Shaping a minibinder for a flavodoxin (WrbA) domain protein

A tryptophan, flanked by methionine and tyrosine, sits on the helical face of the target, a multimeric flavodoxin (WrbA) domain containing protein from Bacillota. A 66-residue minibinder is modelled against this face. All structures and binding effects here are computed, not measured in a laboratory.

Target sequence: MRKTSIVSFSARKTGNCFSIANYIMRKLLNEEIKYVSISDLDICGCRSCNYECMNGVCRYSDDVYSYFESTKRVDRIIWLVPMYCGNPSSLYFKLNERSQDFWMRNEPYYDEFLSKLFIIGIGNMDEKNLFRQIFESLYSCSTVPSNILILETHKYGLNSIKDCIIENQEVKKQVNKFLGL

Starting binder: MTERERIMAEFKREMREIVNNGQFTIESLEELKAEYQRRFRNGEMDPEPFRLIMHLINVALHRLRR

Computed backbone of the complex, before any changes:
């Protein structure tokens, strides 16, 4: 049975990341699905530790390392990332900066991780693709456009705060095409 | 030792030296990034180590800029 991990980077337990996650779970009936809100994980942002992860193991024993370790056991990873003022939520940056400890000790896994990572960004508008470019930087030397979807809600006449955007049929169509539903 | 392993070990040594010598700065990391970009453009390294090296440098730069 295929295993899919869905992760919300929203600060809220509800809203569009949550409703899109529920939609995806209902469409993947024959999969083992695990949903995680990042806000439920114990994650400390990097602090003034003189970059201990460059010389050894990070001093923090929180949920970051075990989260990335758990991704080795799934076939697909879906990150749902809201846009706040043109940037990913602070929870995205918190996890991403702390991932350095994991990657310094798991470098052969990085391309496998990227190959199964799918990012859905949600925001009103992504002028000049600056939001998209933050995710594209994970892939530095090649374009992986099929692994990054940016839902710009104004393109559908919707507002990312006021509307449940997954109820819109064109948004469903984009999500279905992106995930092969 | 594979070529990927050799390149990653070299990168880790370079990062450790930067940290341990008190040179963990935007300037030093941008210079390191540019050197690895040059190697990749010239066909001197495979995409696999390059993608990870770029990610690790970008994370370090983000930490310095915030």
């Amino acid at each position: 049975m295929r295993k899919t991990s869905i992760v919300s980077f929203s600060a809220r337990k509800t809203g569009n990341c949550f409703s899109i996650a529920n939609y995806i779970m209902r469409k993947l009936l024959n999969e083992e699905i695990k949903y995680v809100s990042i806000s439920d994980l114990d994650i400390c942002g990097c602090r003034s530790c003189n970059y201990e992860c460059m010389n050894g193991v990070c001093r923090y024993s929180d949920d970051v390392y075990s989260y990335f370790e758990s991704t080795k056991r799934v076939d697909r990873i879906i990150w749902l990332v809201p846009m706040y003022c043109g940037n990913p939520s602070s929870l995205y940056f918190k996890l991403n900066e702390r991932s350095q400890d994991f990657w310094m000790r798991n470098e052969p896994y990085y391309d496998e991780f990227l190959s199964k990572l799918f990012i859905i960004g949600i925001g009103n508008m992504d002028e000049k693709n600056l939001f998209r470019q933050i995710f594209e930087s994970l892939y530095s030397c090649s374009t992986v456009p099929s692994n990054i979807l940016i839902l710009e809600t104004h393109k559908y006449g919707l507002n990312s705060i006021k509307d449940c955007i997954i109820e819109n049929q064109e948004v469903k169509k984009q999500v279905n095409k992106f995930l092969g539903l | 030792m594979t070529e990927r392993e050799r390149i990653m070990a070299e990168f880790k040594r370079e990062m450790r030296e930067i940290v341990n010598n008190g040179q963990f700065t935007i300037e030093s990391l941008e210079e390191l990034k540019a050197e690895y970009q040059r190697r990749f453009r010239n066909g001197e390294m495979d995409p696999e180590p390059f993608r990870l090296i770029m990610h690790l440098i970008n994370v370090a730069l983000h930490r310095l800029r915030r």

Replacements are always in the binder, and each variant is built on and compared with the running best, initially the starting design.

Problem: Binder Phe24, in a loop, rests on target Tyr51 and Met54, while Phe40 (helix 2) and Phe50 (helix 3) meet target Cys141. Can I order F24Y, F40Q and F50L together without losing binding?

Solution: No, predicted binding drops. Tyr24 keeps only target Tyr51, and Gln40 and Leu50 make no lasting contact. Stripping the aromatic cover from Cys141 may contribute.

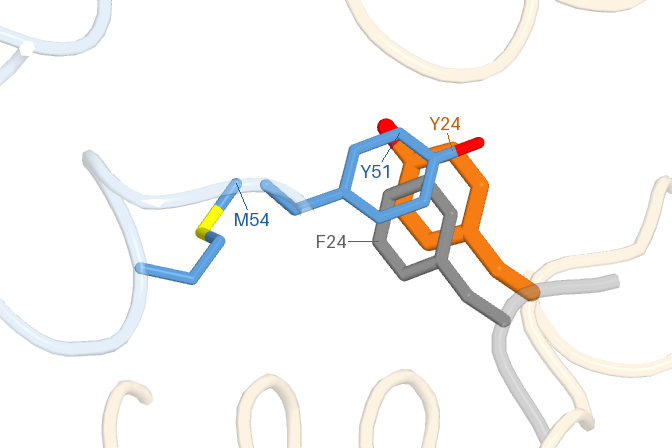
F24Y near target Tyr51 and Met54, with the old side chain gray, the new one orange and target residues blue. These views use one predicted model apiece and draw its polar contacts as dashes; only those that persist from model to model count as bonds in the text.

Problem: Binder Met8, in helix 1, lies against target Glu107. Is M8Q worth synthesizing for tighter binding?

Solution: No, it is predicted to bind far worse, with no reliable placement on the target. Glutamine is similar in length but polar, so the position probably needs a greasy side chain.

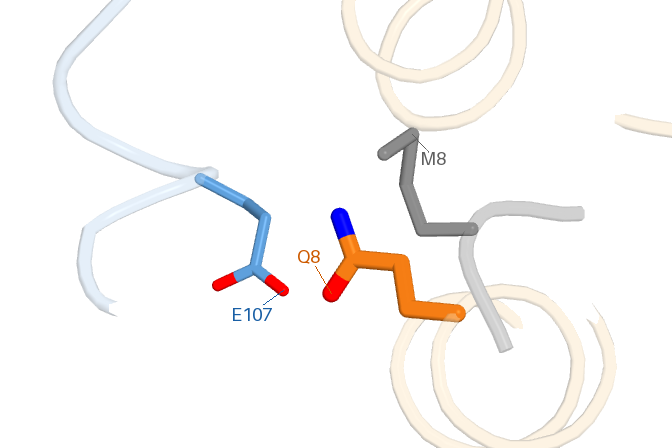
M8Q near target Glu107.

Problem: Binder Arg4 (helix 1) touches target Pro108. In helix 3, Leu52 contacts target Trp103, Glu107 and Tyr110, and His55 meets Tyr110. Do R4W, L52M and H55Y improve binding?

Solution: No, computed binding worsens. Trp4 adds target Glu107, Met52 keeps leucine's partners, and Tyr55 hydrogen-bonds to target Ser99, Trp103 and Tyr139. However, binder Glu48, Arg51 and Met54 lose contacts, perhaps because the bulky tyrosine shifts their helix.

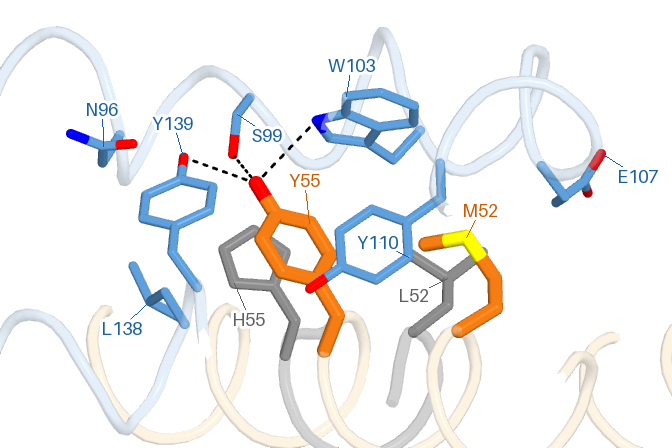
H55Y and L52M near target Ser99, Trp103, Tyr110 and Tyr139.

Problem: Binder Arg16 (helix 1) hydrogen-bonds to the backbone of target Met54, Phe24 covers target Tyr51 and Met54, and Asn58 (helix 3) grazes target Ser137 and Ser140. Should R16A, F24D and N58S keep, gain or lose binding?

Solution: A large loss is predicted, and no dependable complex emerges. Alanine cannot supply that hydrogen bond, and aspartate brings charge to a hydrophobic patch; either could matter.

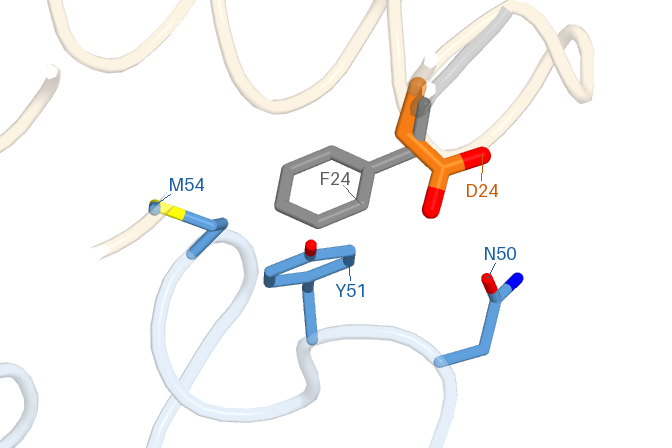
F24D near target Asn50, Tyr51 and Met54.

Problem: Binder Phe40 touches target Cys141, His55 touches target Tyr110, and Arg63 (helix 3) lies on target Cys46 and Tyr51. Is the F40Y, H55Y, R63E variant stronger or weaker than the running best?

Solution: Much weaker in the prediction, with its position unresolved. Glu63 could be repelled by target Glu97, and Tyr55 may again be too bulky.

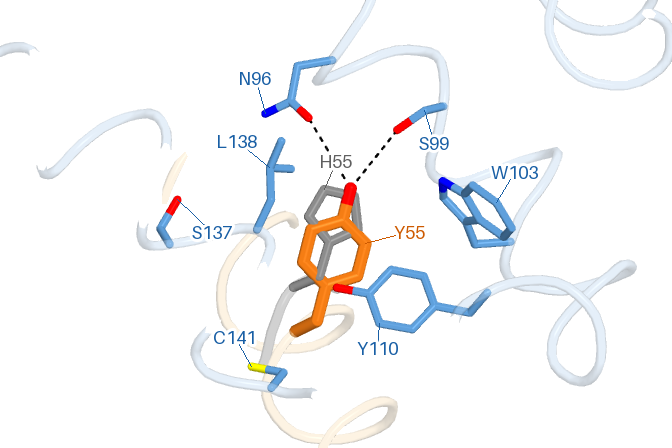
H55Y near target Ser99, Trp103 and Tyr110.

Problem: Binder Phe24 sits on target Tyr51 and Met54, Leu52 beside target Trp103, and Leu56 (helix 3) on target Gln100. Can I safely order F24Y, L52W and L56Q?

Solution: No, binding is expected to fall. Tyr24 keeps both partners, Trp52 hydrogen-bonds to the backbone of target Trp103, and Gln56 makes a backbone hydrogen bond with Gln100. Both Trp52 and Gln56 reach target Met104. These contacts do not explain the decline.

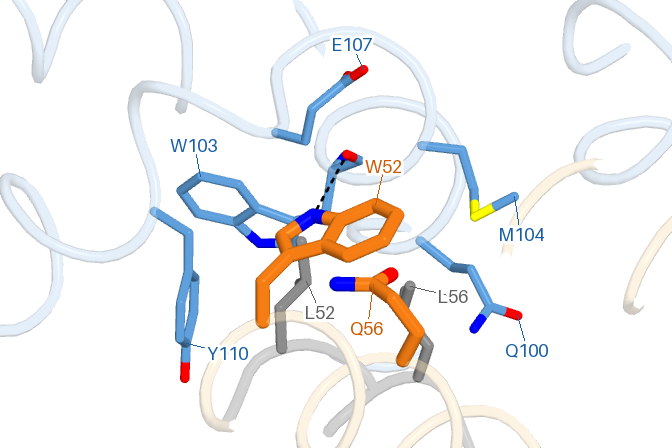
L52W and L56Q near target Gln100, Trp103 and Met104.

Problem: Binder Val59, in helix 3, nestles against target Glu97 and Gln100. Is V59N worth making?

Solution: No, predicted binding is far worse, and the docking becomes uncertain. Although its neighbours are polar, valine probably fits against their carbon stems, where an amide would pay for shedding water.

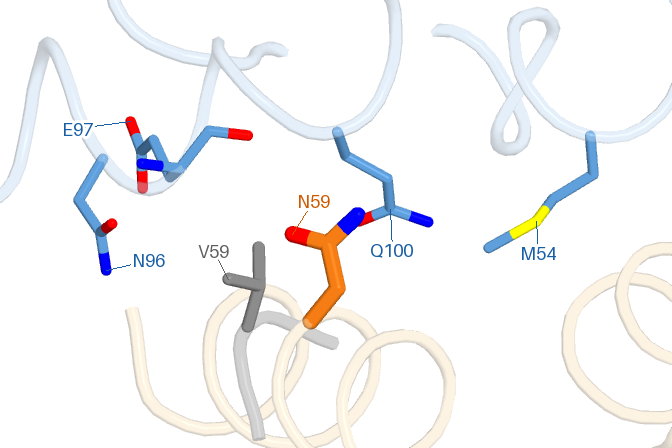
V59N, laid onto the earlier design's pose, near target Glu97 and Gln100.

Problem: Binder Phe24 contacts target Tyr51 and Met54, Pro47 (helix 3) brushes target Cys141, and Leu56 meets target Gln100. Do F24H, P47V and L56I improve binding?

Solution: No, the model predicts much worse binding and finds no convincing arrangement. Histidine is more polar than phenylalanine, and the other replacements could alter helix 3, but their effects cannot be separated.

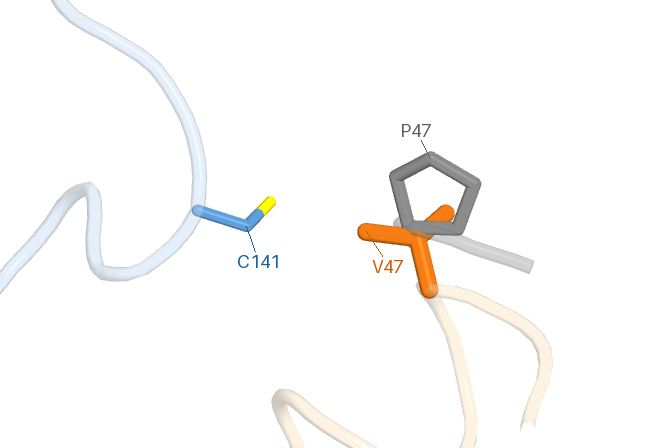
P47V, laid onto the earlier design's pose, near target Cys141.

Problem: Binder Val19 (helix 1) touches target Tyr51 and Met54, while Leu52 and His55 share target Tyr110. What is expected of V19L, L52F and H55N?

Solution: A steep predicted loss, without a trustworthy binding geometry. Larger side chains at 19 and 52 may crowd the interface, while asparagine offers less surface at 55.

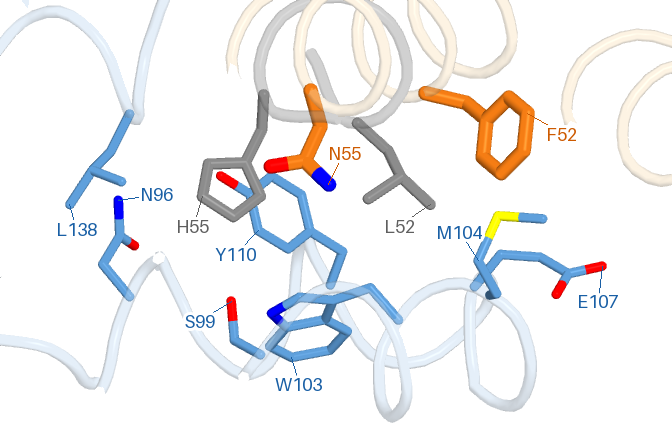
H55N and L52F, laid onto the earlier design's pose, near target Trp103 and Tyr110.

Problem: Binder Lys12 (helix 1) forms a salt bridge with target Glu107 and a hydrogen bond to the backbone of target Met104. Phe24 covers target Tyr51 and Met54, and Leu64 (helix 3) skims Tyr51. Is the K12E, F24L, L64F variant stronger or weaker?

Solution: Far weaker, as computed, with no settled placement. Turning the attraction to Glu107 into repulsion is a plausible cause, though it is not tested alone.

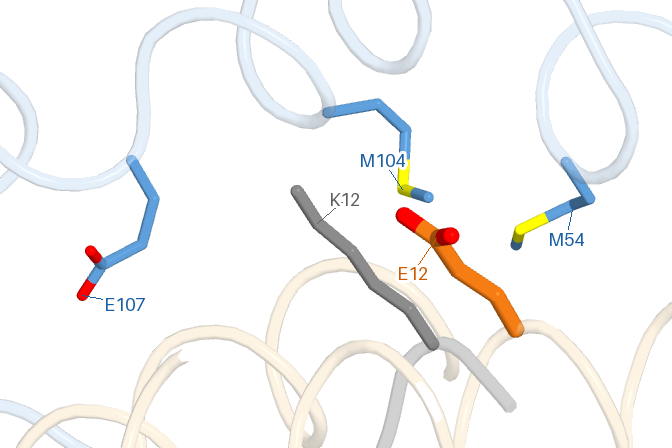
K12E near target Met104 and Glu107.

Problem: Binder Phe50 leans on target Cys141. Can I order F50L alone without losing binding?

Solution: No, modelled binding drops. Leu50 makes no sustained target contact, suggesting that hydrophobicity is not enough here without sufficient reach.

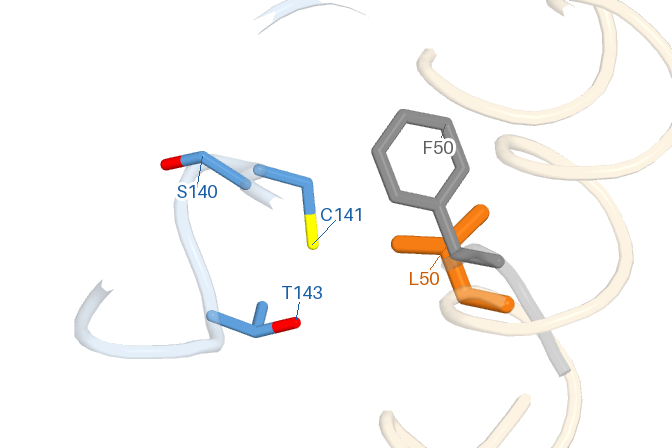
F50L near target Ser140, Cys141 and Thr143.

Problem: Binder Phe24 and, faintly, Leu64 contact target Tyr51, while Leu52 meets target Trp103, Glu107 and Tyr110. Is the F24L, L52Y, L64Y variant worth synthesizing?

Solution: No, it is predicted to bind much worse and cannot be placed confidently. Every aromatic tried at 52 has accompanied a decline, hinting at limited room, though always alongside other replacements.

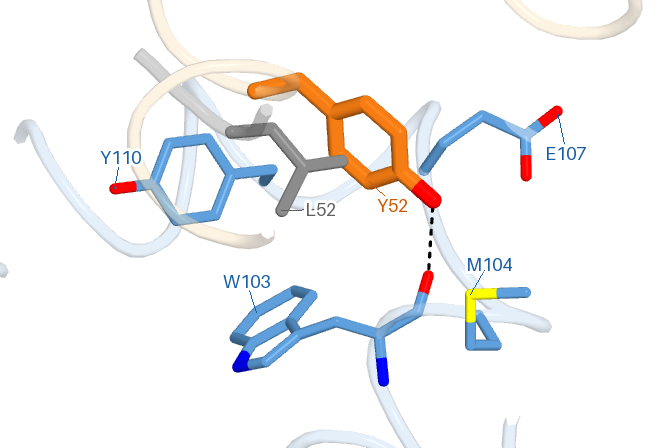
L52Y near target Trp103, Glu107 and Tyr110.

Problem: Binder Arg4 touches target Pro108, and Met8 touches target Glu107. Terminal Arg66 pairs with target Glu97 and hydrogen-bonds to the backbone of target Cys46. Do R4Y, M8K and R66E improve binding?

Solution: No, predicted binding falls sharply, leaving no credible complex. Position 8 again turns polar, and Glu66 would exchange a salt bridge for like charges.

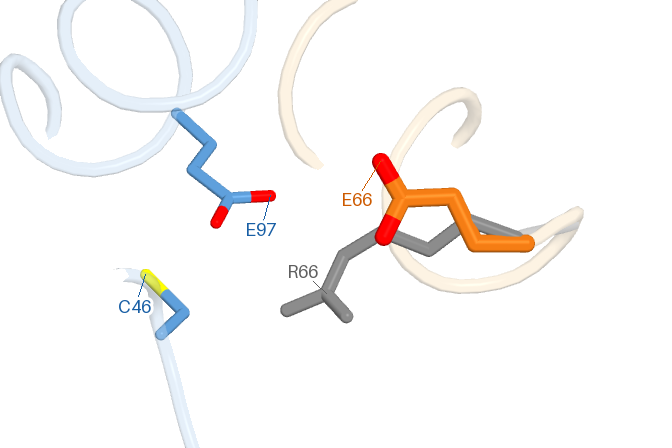
R66E, laid onto the earlier design's pose, near target Cys46 and Glu97.

Problem: Binder Arg4 rests on target Pro108, Phe40 on target Cys141, and Arg63 on target Cys46 and Tyr51. Should R4F, F40Y and R63Q keep, gain or lose binding?

Solution: A gain is predicted, and all three enter the running best. Phe4 spans target Glu107 and Pro108, Tyr40 retains Cys141, and Gln63 keeps Tyr51 but not Cys46. Binder Leu56 also reaches target Met104. Broader nonpolar packing may help, but no single replacement can be credited.

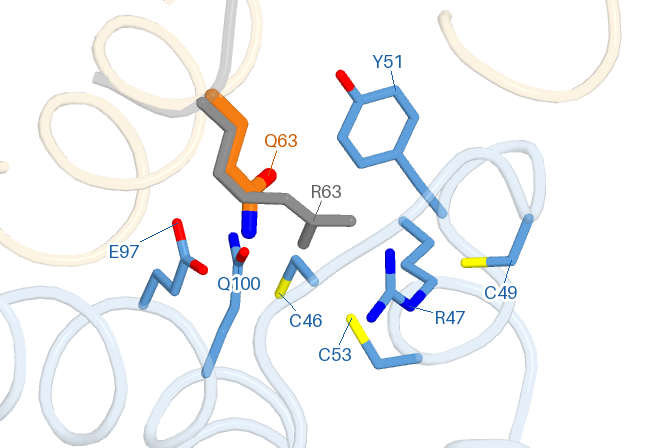
R63Q near target Cys46, Tyr51 and Glu97.

Problem: Binder Glu3 (helix 1) has no stable target contact, Phe50 meets target Cys141, and Gln63 meets target Tyr51. Is the E3P, F50M, Q63E variant stronger or weaker than the running best?

Solution: Much weaker, by prediction. Pro3 stays out of contact and Met50 holds Cys141, but Glu63 leaves Tyr51 and lies against target Glu97. Repulsion between these acids is a likely contributor.

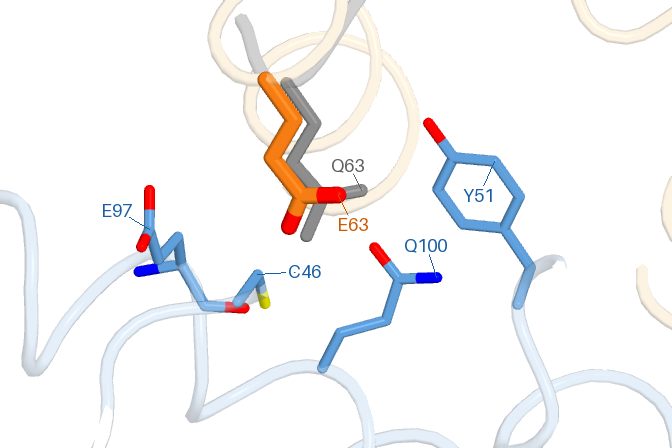
Q63E near target Tyr51 and Glu97.

Problem: Binder His55 rests against target Tyr110. Can I order H55K without worrying about binding?

Solution: Yes, binding is predicted to improve, and Lys55 is carried forward. It keeps Tyr110, adds target Leu138, and hydrogen-bonds to target Ser99, Gln100 and the backbone of Asn96. Its slender chain seems to slip along the hydrophobic wall and deliver an amine to oxygens that histidine does not engage.

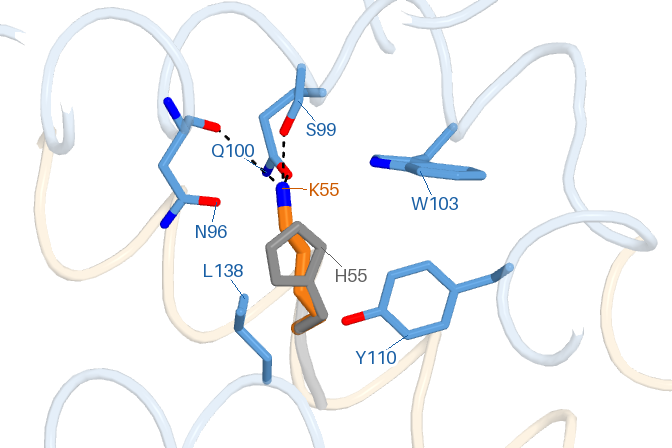
H55K near target Asn96, Ser99, Gln100, Tyr110 and Leu138.

Problem: Binder Val19 touches target Met54, Tyr40 touches target Cys141, and Lys55 bonds to target Asn96, Ser99 and Gln100. Is the V19Y, Y40F, K55Y variant worth making?

Solution: No, its computed binding is far worse. Tyr19 trades Met54 for target Asn50, Tyr51 and Asn55, and Phe40 moves to target Thr143. Tyr55 bonds to target Ser99, Trp103 and Tyr139 but forfeits Asn96 and Gln100. Binder Arg51, Leu52 and Met54 lose contacts, again suggesting a displaced helix.

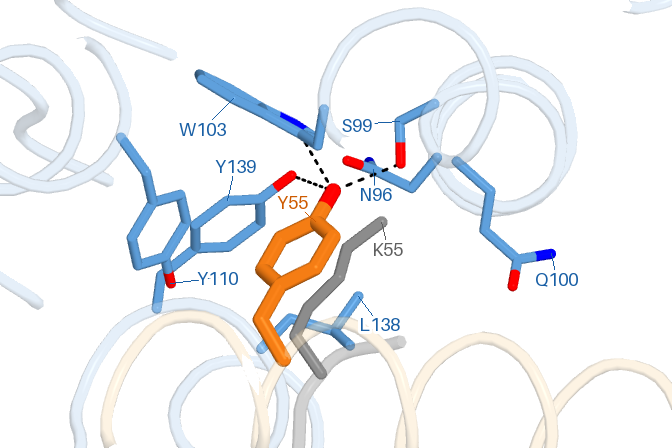
K55Y near target Ser99, Trp103, Tyr110 and Tyr139.

Problem: Binder Ile18 (helix 1) and Gln23 (loop) make no persistent target contact, and Ala60 (helix 3) only grazes target Gln100. Do I18L, Q23D and A60P improve binding?

Solution: Yes, in the prediction, and all three are kept. Leu18 and Asp23 remain out of contact, while Pro60 settles on target Tyr51. Binder Lys55 gains target Trp103 and Gln63 hydrogen-bonds to target Glu97, although Arg66 loses its bond to target Cys46. Proline usually disturbs helices, but here it may help seat this one; its share is not isolated.

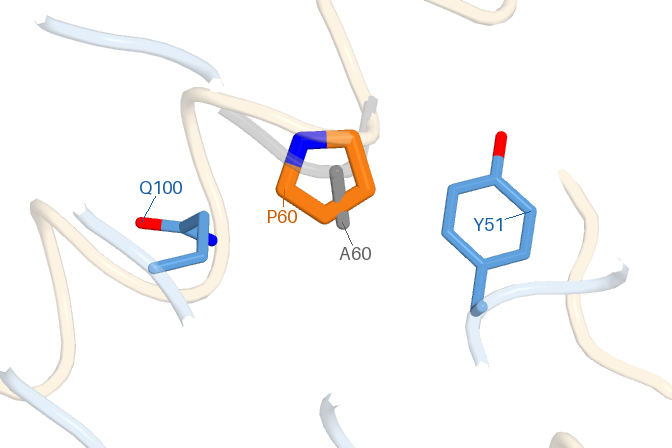
A60P near target Tyr51 and Gln100.

The overall best design carries R4F, I18L, Q23D, F40Y, H55K, A60P and R63Q. It is predicted to bind far better than the start, with a confidently modelled interface.

Final binder: MTEFERIMAEFKREMRELVNNGDFTIESLEELKAEYQRRYRNGEMDPEPFRLIMKLINVPLHQLRR

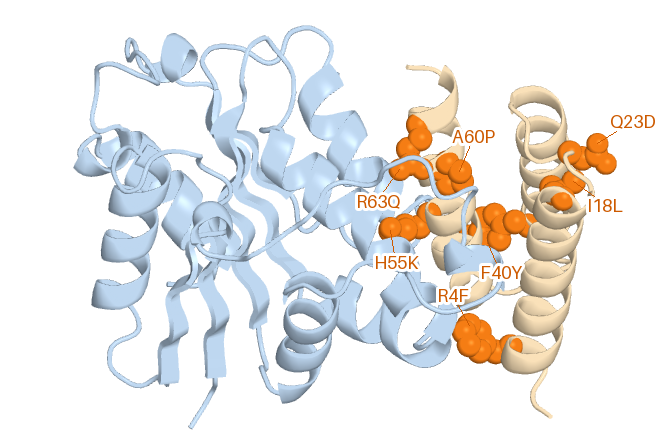
The final complex, with the target pale blue, the binder pale orange and side chains changed from the start as orange spheres.

The predictions favor a binder whose helix 3 runs past target Trp103, with lysine at 55 reaching target Asn96, Ser99 and Gln100, and compact nonpolar Leu52, Leu56 and Val59 alongside. Binder Phe50 and Tyr40 supply aromatic cover for target Cys141. Binder Phe4 and Met8 give nonpolar packing around target Glu107 and Pro108, while Val19, Phe24 and Pro60 cover the patch formed by target Tyr51 and Met54. Positive charges at binder positions 12, 51 and 66 meet target Glu107, Asp111 and Glu97, respectively, and neutral glutamine suits 63.

Single replacements give the firmest evidence, supporting lysine at 55 and arguing against glutamine at 8, asparagine at 59 and leucine at 50. Combined replacements suggest, less certainly, avoiding acids at 12, 63 and 66, aromatics at 52, tyrosine at 55 and the loss of Phe24. Throughout, the predictions favor side chains that fit without disturbing their neighbours over those that merely add contacts.